The target is an ABM domain-containing protein from Actinomycetes.

Target sequence: MVVFVNKLTLIGAAEDLESRYAKVAEYMRTRPGLVSYVLSRSQKDPSTYYNIAEWTDEESFRAALQEPEFRSRLDRLTGVIKGEPHLTEPVLRYDAAN

Starting binder: MRRRRRRRREEESEEEIERKIRFLIRYYREYEDDMYLGYLVGVVYYLYRRLRRAGPRERRRIRREAREMLDEALDYLFSLMRRRRRR

A model of the two together, with the target as the first chain:
Amino acid sequence: MVVFVNKLTLIGAAEDLESRYAKVAEYMRTRPGLVSYVLSRSQKDPSTYYNIAEWTDEESFRAALQEPEFRSRLDRLTGVIKGEPHLTEPVLRYDAAN
Amino acid sequence: MRRRRRRRREEESEEEIERKIRFLIRYYREYEDDMYLGYLVGVVYYLYRRLRRAGPRERRRIRREAREMLDEALDYLFSLMRRRRRR
């Protein structure tokens, strides 16, 4: 299990981020190993978003990343945001729904 | 003879991987608006940390995967440098 966390800072329009990131998410939903994702907007600082995506393993995340379609959709975010990406390993996890 | 195969595998060391990672880390921050580079860097960091903790059974495999991914990230970084170096 890995959790990808990306702090996104707007340098373009929020509308562009939300619509273009939705296209990235549409693709990612078809990839083996994606468990869940959320794109959240900070209410204290609305120019900041957090993308949090849970993957079954690093290998699945890497395989999805290596697809040309993934890169193509990410390229559309150029000039819209700056990212601070972290691929993390969970050290404490609870899932009440299971 | 297997001399050619053996020599190539021995030339890619832990030290060489670490040097390449330092190079990537030093320069990728100049391209924070490129999301794909950020994803590649995230994978490289993860694999590097896994390699440092890997047991003997996994170490060779993780080292190979880390080298492949690092080389891909560096190739991509060089392509960005060629496009944006006049900034």
């Amino acid at each position: 299990m890995v959790v990808f966390v990306n702090k996104l800072t707007l340098i373009g329009a929020a509308e562009d981020l939300e619509s273009r990131y939705a296209k990235v998410a549409e693709y990612m939903r078809t990839r083996p190993g994606l468990v869940s994702y959320v794109l959240s907007r900070s209410q204290k600082d609305p120019s900041t978003y957090y993308n949090i995506a849970e993957w079954t393993d690093e290998e699945s995340f890497r395989a999805a990343l290596q697809e040309p379609e993934f890169r193509s959709r990410l390229d559309r975010l150029t000039g819209v945001i700056k990212g601070e990406p972290h691929l993390t390993e969970p050290v404490l996890r609870y899932d009440a729904a299971n | 003879m297997r001399r050619r195969r053996r020599r190539r595998r021995e030339e890619e060391s832990e030290e060489e991987i670490e040097r390449k990672i330092r190079f990537l880390i030093r320069y990728y921050r100049e391209y924070e608006d490129d999301m794909y580079l950020g994803y590649l860097v995230g994978v490289v960091y993860y694999l590097y940390r896994r390699l440092r903790r890997a047991g003997p059974r996994e170490r060779r495999r993780i080292r190979r995967e880390a080298r492949e991914m690092l080389d891909e990230a560096l190739d991509y970084l060089f392509s960005l440098m060629r496009r944006r170096r006049r900034r």

All structures and changes in binding described here are computed predictions, not measurements.

## Mutant 1: Y39V/Y46V

With Y39V/Y46V, predicted binding drops sharply from that of the starting design, which remains the template. In the binder's second helix, Tyr39 lies against the target's Phe4, Phe61, Leu65, Phe70 and Leu74 and hydrogen-bonds to its Tyr21, while Tyr46 covers Val2, Glu58 and Leu87. The mutant cannot be placed reliably on the target. Valine is short and favors helices poorly, which could matter at either position.

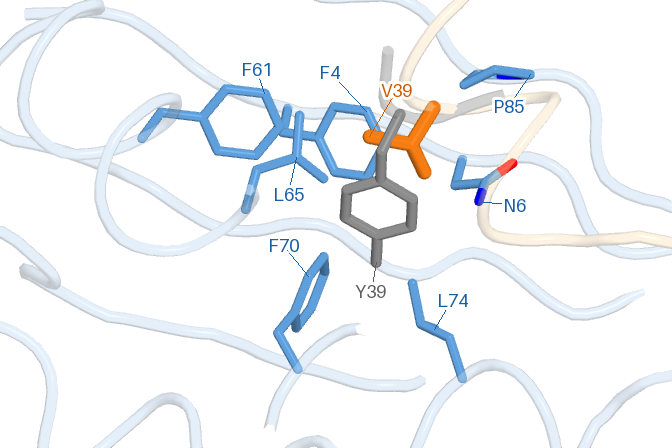
Y39V near Phe4, Phe61, Leu65 and Leu74, with the old side chain gray, the new one orange and target residues blue. Only one of the repeated predictions is pictured each time, with dashes for its possible hydrogen bonds; the text goes by what most predictions agree on, which may be fewer bonds.

## Mutant 2: L40R/R53K/E65A

Carrying L40R/R53K/E65A, the binder is predicted to bind less well than the template. Two salt bridges disappear: binder Arg53 to target Glu89, and Glu65, in the binder's third helix, to target Arg62. Binder position 40 trades packing on the target's Leu65 for a hydrogen bond to Gln66, which probably does not make up for the lost charge pairs.

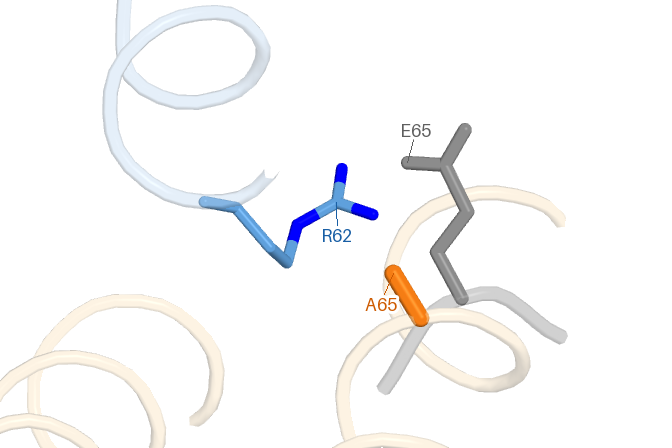
E65A beside the target's Arg62.

## Mutant 3: E32Q/Y36Q

The computed verdict on E32Q/Y36Q is reduced binding. Gln32, in a binder loop, keeps the glutamate's contacts with target Lys82 and Gly83. In the second helix, Gln36 preserves the tyrosine's hydrogen bond to the backbone of target Leu65 and still meets Arg71 and Leu74, but no longer packs against Leu65. Losing the ring's nonpolar surface is a plausible cause.

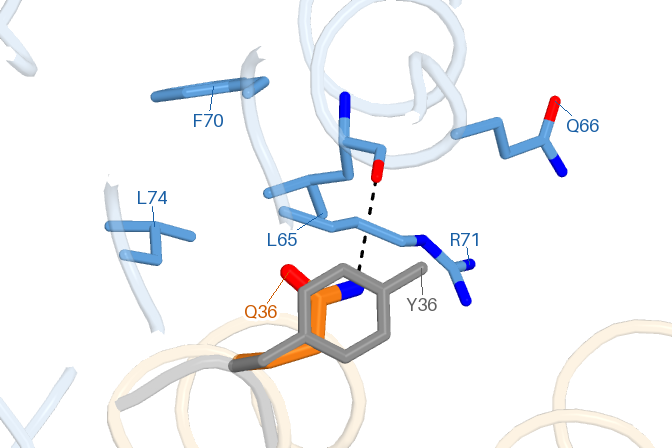
Y36Q among the target's Leu65, Arg71 and Leu74.

## Mutant 4: Y39S/V41I

Y39S/V41I helps predicted binding, and this mutant becomes the template. Of the tyrosine's many target partners, Ser39 keeps only Leu65, and binder position 41 makes no lasting contact as either valine or isoleucine. Elsewhere, binder Tyr28 gains a hydrogen bond to the target's Gly83 backbone and rests on Pro85, while binder Asp33 bonds to the Gly79 backbone. Removing a bulky ring may let the binder settle differently, though the two mutations' effects cannot be separated.

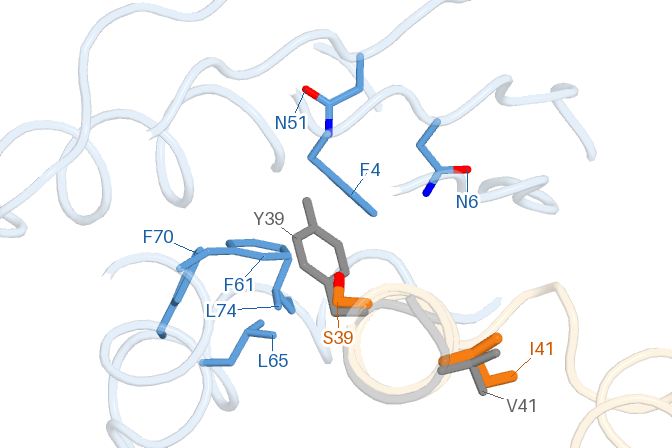
Y39S/V41I with the target's Phe4, Phe61, Leu65 and Leu74.

## Mutant 5: M35Q/Y36W/S39Q

The binder with M35Q/Y36W/S39Q is predicted to underperform the template. Its Met35 sits among the target's Leu8, Leu74, Leu77 and Ile81; glutamine loses Leu8 and adds a hydrogen bond to Asn6. Trp36 stops packing on target Leu65, while Gln39 extends to Phe4 and Phe61. Burying two polar amides against mostly hydrophobic residues may cost more than the new contacts return.

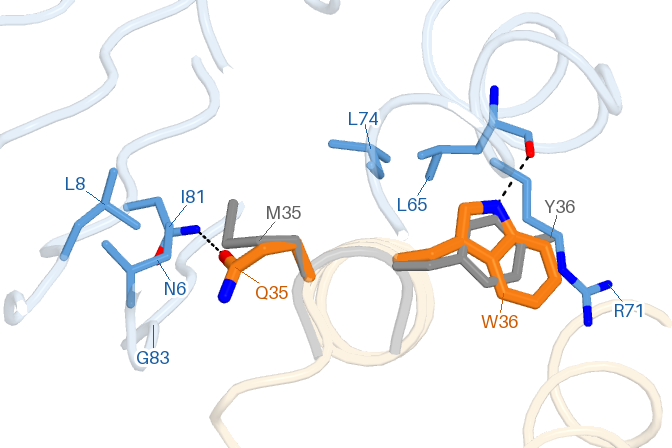
M35Q/Y36W near the target's Asn6, Leu8, Leu65, Leu74 and Ile81.

## Mutant 6: Y36F/E65Y

With Y36F/E65Y, predicted binding falls steeply, and no dependable binding mode emerges. Phe36 lacks the hydroxyl that bonds to the target's Leu65 backbone, and Tyr65 lacks the charge that pairs with target Arg62. Either loss could contribute, as could the bulk of the new tyrosine.

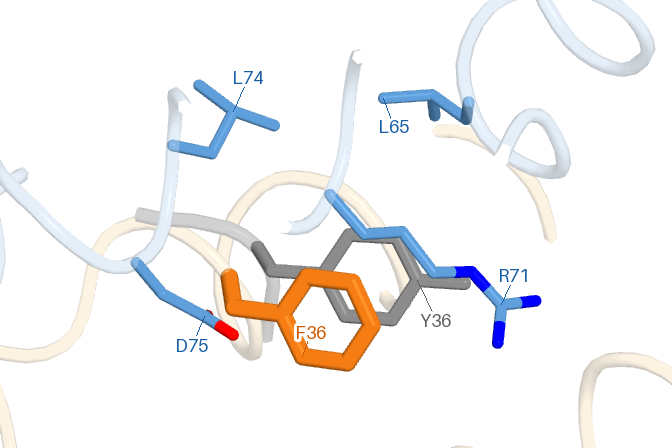
Y36F beside the target's Leu65, Arg71 and Leu74.

## Mutant 7: D33N/L40E/L47M

Carrying D33N/L40E/L47M, the binder is greatly impaired in modelled binding. Asn33 loses the aspartate's hydrogen bond to the target's Gly79 backbone and only grazes Ile81, Lys82 and Gly83. Glu40 puts a charge near the hydrophobic target Leu65, while Met47 meets Glu58 just as leucine does. Binder Arg61 even gains a salt bridge to target Glu59, so the contacts hardly explain the size of the drop.

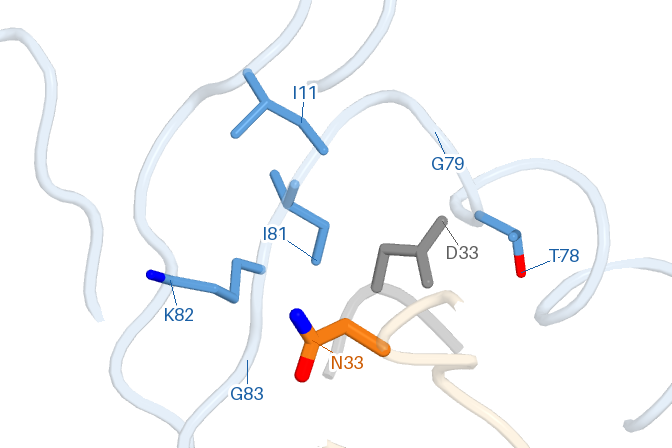
D33N near the target's Gly79, Ile81, Lys82 and Gly83.

## Mutant 8: D33P/Y46N/E72Y

The predicted verdict on D33P/Y46N/E72Y is weaker binding. The template's Tyr46 spans the target's Val2, Glu58, Leu87 and Glu89, hydrogen-bonding to the last, whereas Asn46 reaches only Glu58. Pro33 gives up the bond to target Gly79, and binder Tyr28 loses its hold on Gly83 and Pro85. These losses seem to outweigh gains such as Tyr72 packing on target Gln66.

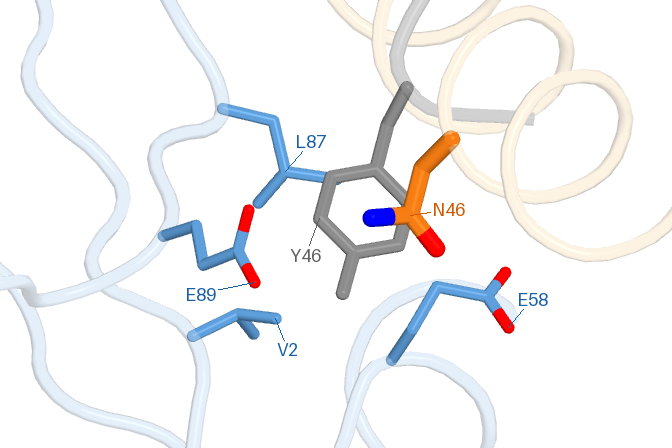
Y46N with the target's Val2, Glu58, Leu87 and Glu89.

## Mutant 9: Y28I/Y46H

Y28I/Y46H badly hurts predicted binding. Ile28, in the binder's first helix, keeps neither of the tyrosine's contacts with target Gly83 and Pro85, and His46 retains only Glu58. Both mutations withdraw a large ring from the target's strands, suggesting that this surface needs covering and that a smaller, more polar ring cannot do it.

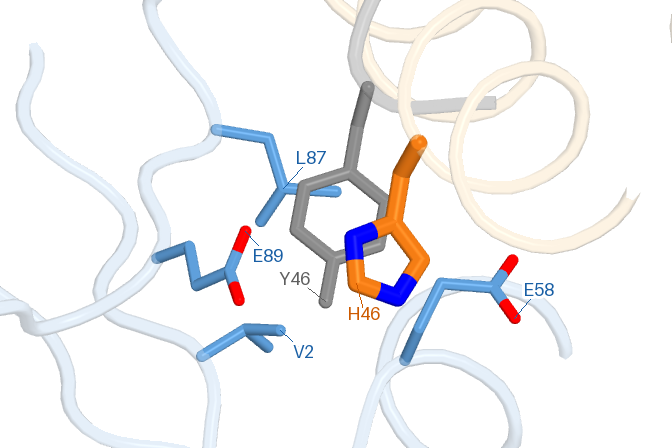
Y46H with the target's Val2, Glu58, Leu87 and Glu89.

## Mutant 10: Y46I/E72R

The binder with Y46I/E72R falls far short of the template in computed binding. Ile46 touches the target's Glu58 and Leu87 but misses Val2 and Glu89, while Arg72 adds packing on target Gln66. Hydrophobicity alone appears insufficient at binder position 46, where the length and flat face of a ring probably matter.

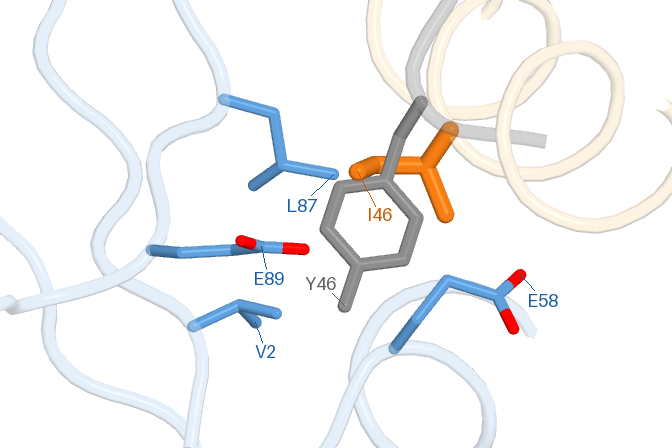
Y46I with the target's Val2, Glu58, Leu87 and Glu89.

## Mutant 11: D34N/Y46F/Y76V

With D34N/Y46F/Y76V, predicted binding goes up, making this the new template. Phe46 keeps all four of the tyrosine's target partners without the hydrogen bond to Glu89, so the ring seems to matter more than the hydroxyl. Asn34 removes a negative charge close to target Asp75, plausibly relieving repulsion, and Val76 largely lets go of target Arg71. The gain cannot be assigned to one mutation, and it comes despite binder Tyr28 and Tyr36 losing their hydrogen bonds to the target backbone.

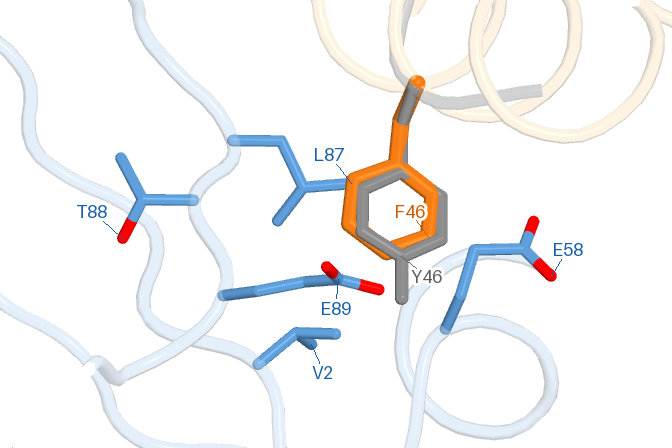
Y46F with the target's Val2, Glu58, Leu87 and Glu89.

## Mutant 12: E32N/M69W

Carrying E32N/M69W, the binder is essentially unchanged in predicted binding, and the template stays. Asn32 keeps the packing on target Lys82 and the hydrogen bond to Gly83, which joins two backbones and needs no particular side chain. In the third helix, Trp69 extends the methionine's contact with target Arg62 to Leu65 and Gln66. Lost packing by binder Leu47 and Glu65 may cancel that gain.

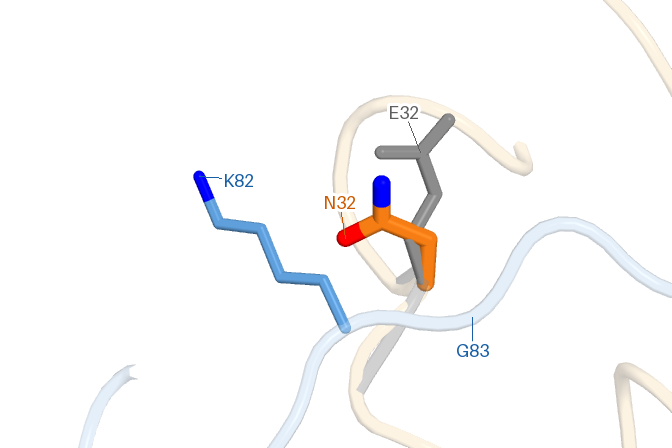
E32N beside the target's Lys82 and Gly83.

## Mutant 13: N34G/F46H/R50A

The modelled verdict on N34G/F46H/R50A is much weaker binding. His46 holds the target's Glu58 and Leu87 but loses Val2 and Glu89. Binder Asn34 and Arg50 have little or no target contact to lose, although glycine may loosen the loop. The smaller ring is the likeliest cause, consistent with the earlier histidine mutant.

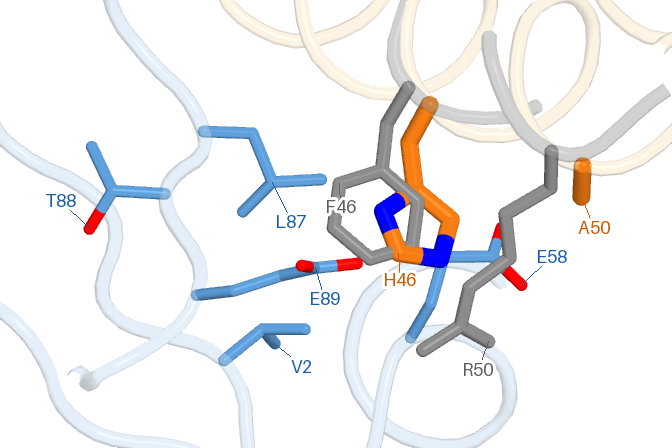
F46H/R50A near the target's Val2, Glu58, Leu87 and Glu89.

## Mutant 14: E32P/D33N/V43I

E32P/D33N/V43I hurts computed binding. Pro32 preserves the contacts with target Lys82 and Gly83, and Asn33 moves its hydrogen bond from the Gly79 backbone to that of Thr78. Ile43 adds target Leu65 to the valine's partners, Phe61 and Arg62, but binder Tyr36 comes off Leu74. A stiffer loop or a crowded helix could be responsible; the contacts do not settle it.

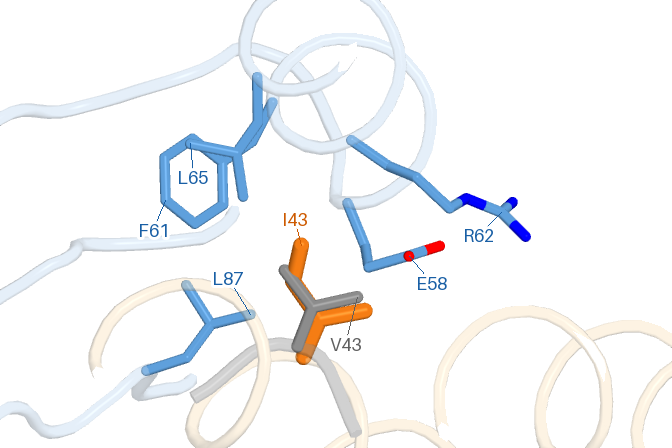
V43I against the target's Phe61, Arg62 and Leu65.

## Mutant 15: S39L/G42Y

The binder with S39L/G42Y is expected to bind more weakly than the template. Leu39 adds the target's Phe4 and Pro85, and Tyr42 lies along Pro85, His86 and Leu87, bonding to the Leu87 backbone. However, binder residues 32, 35 and 43 lose their links to Gly83, Leu77 and Phe61 respectively, and binder Arg50 and Arg61 approach the like-charged target Arg62. The extra bulk probably shifts the helix out of its seat.

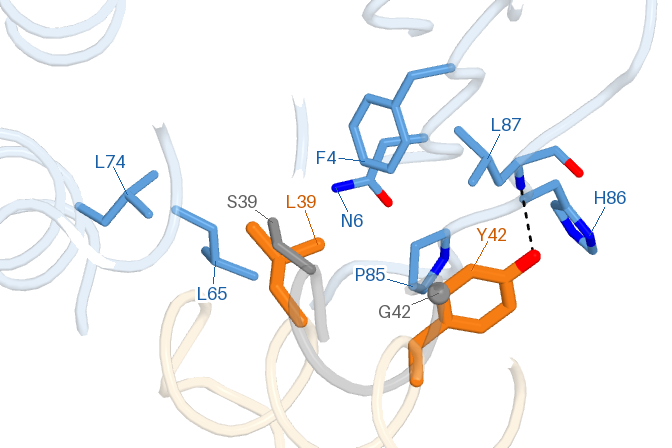
S39L/G42Y with the target's Phe4, Leu65, Pro85, His86 and Leu87.

## Mutant 16: E32D/E72K

With E32D/E72K, predicted binding stays about level, and the template is kept. Asp32 meets target Lys82 and Gly83 as glutamate does, and binder position 72 only skims the target with either charge. Binder Tyr28 and Tyr36 regain their hydrogen bonds to the target backbone, to no evident benefit.

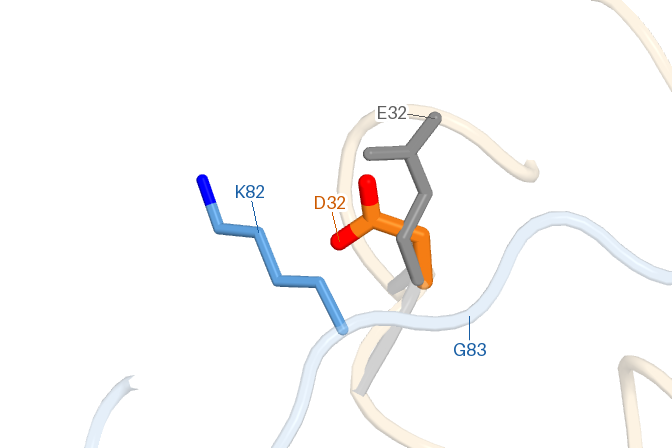
E32D beside the target's Lys82 and Gly83.

## What the target wants

The best design by predicted binding is mutant 11, which carries D34N/Y39S/V41I/Y46F/Y76V relative to the start and has a confidently modelled interface.

Final binder: MRRRRRRRREEESEEEIERKIRFLIRYYREYEDNMYLGSLIGVVYFLYRRLRRAGPRERRRIRREAREMLDEALDVLFSLMRRRRRR

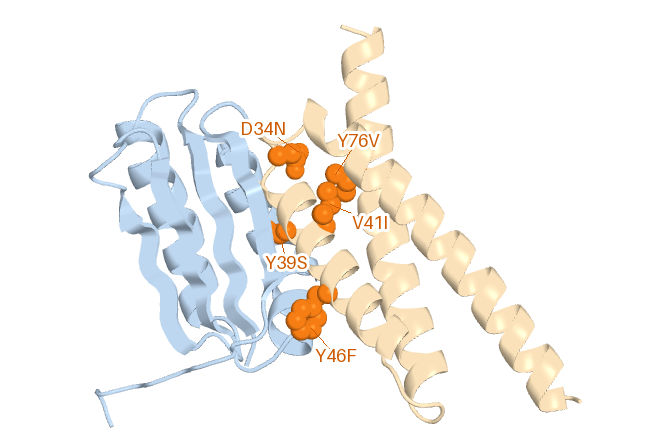
The final complex, with the target pale blue, the binder pale orange and side chains that differ from the start as orange spheres.

The predictions favor an interface carried by the binder's second helix and the loop before it. Since every mutant combines mutations, preferences at single positions are inferences. The clearest is a six-membered aromatic ring at binder position 46, covering the target's Val2, Glu58, Leu87 and Glu89: every mutant with valine, isoleucine, asparagine or histidine there loses ground. Also favored are binder Met35 in the hydrophobic patch of target Leu74, Leu77 and Ile81, and binder Tyr36 across Leu65, Arg71 and Leu74. Small residues suit binder positions 39 and 42, with serine and glycine in the best design, and Val43 fits against target Phe61 and Arg62.

Among polar contacts, the predictions favor binder Asp33 at the target's Gly79 backbone, a neutral residue 34 near target Asp75, and binder Glu65 paired with target Arg62. Binder position 32 bonds through its backbone and tolerates asparagine or aspartate. The changes to avoid are shrinking the ring at 46, burying amides in the hydrophobic patch, placing a charge at 40, and enlarging the helix face merely to add contacts.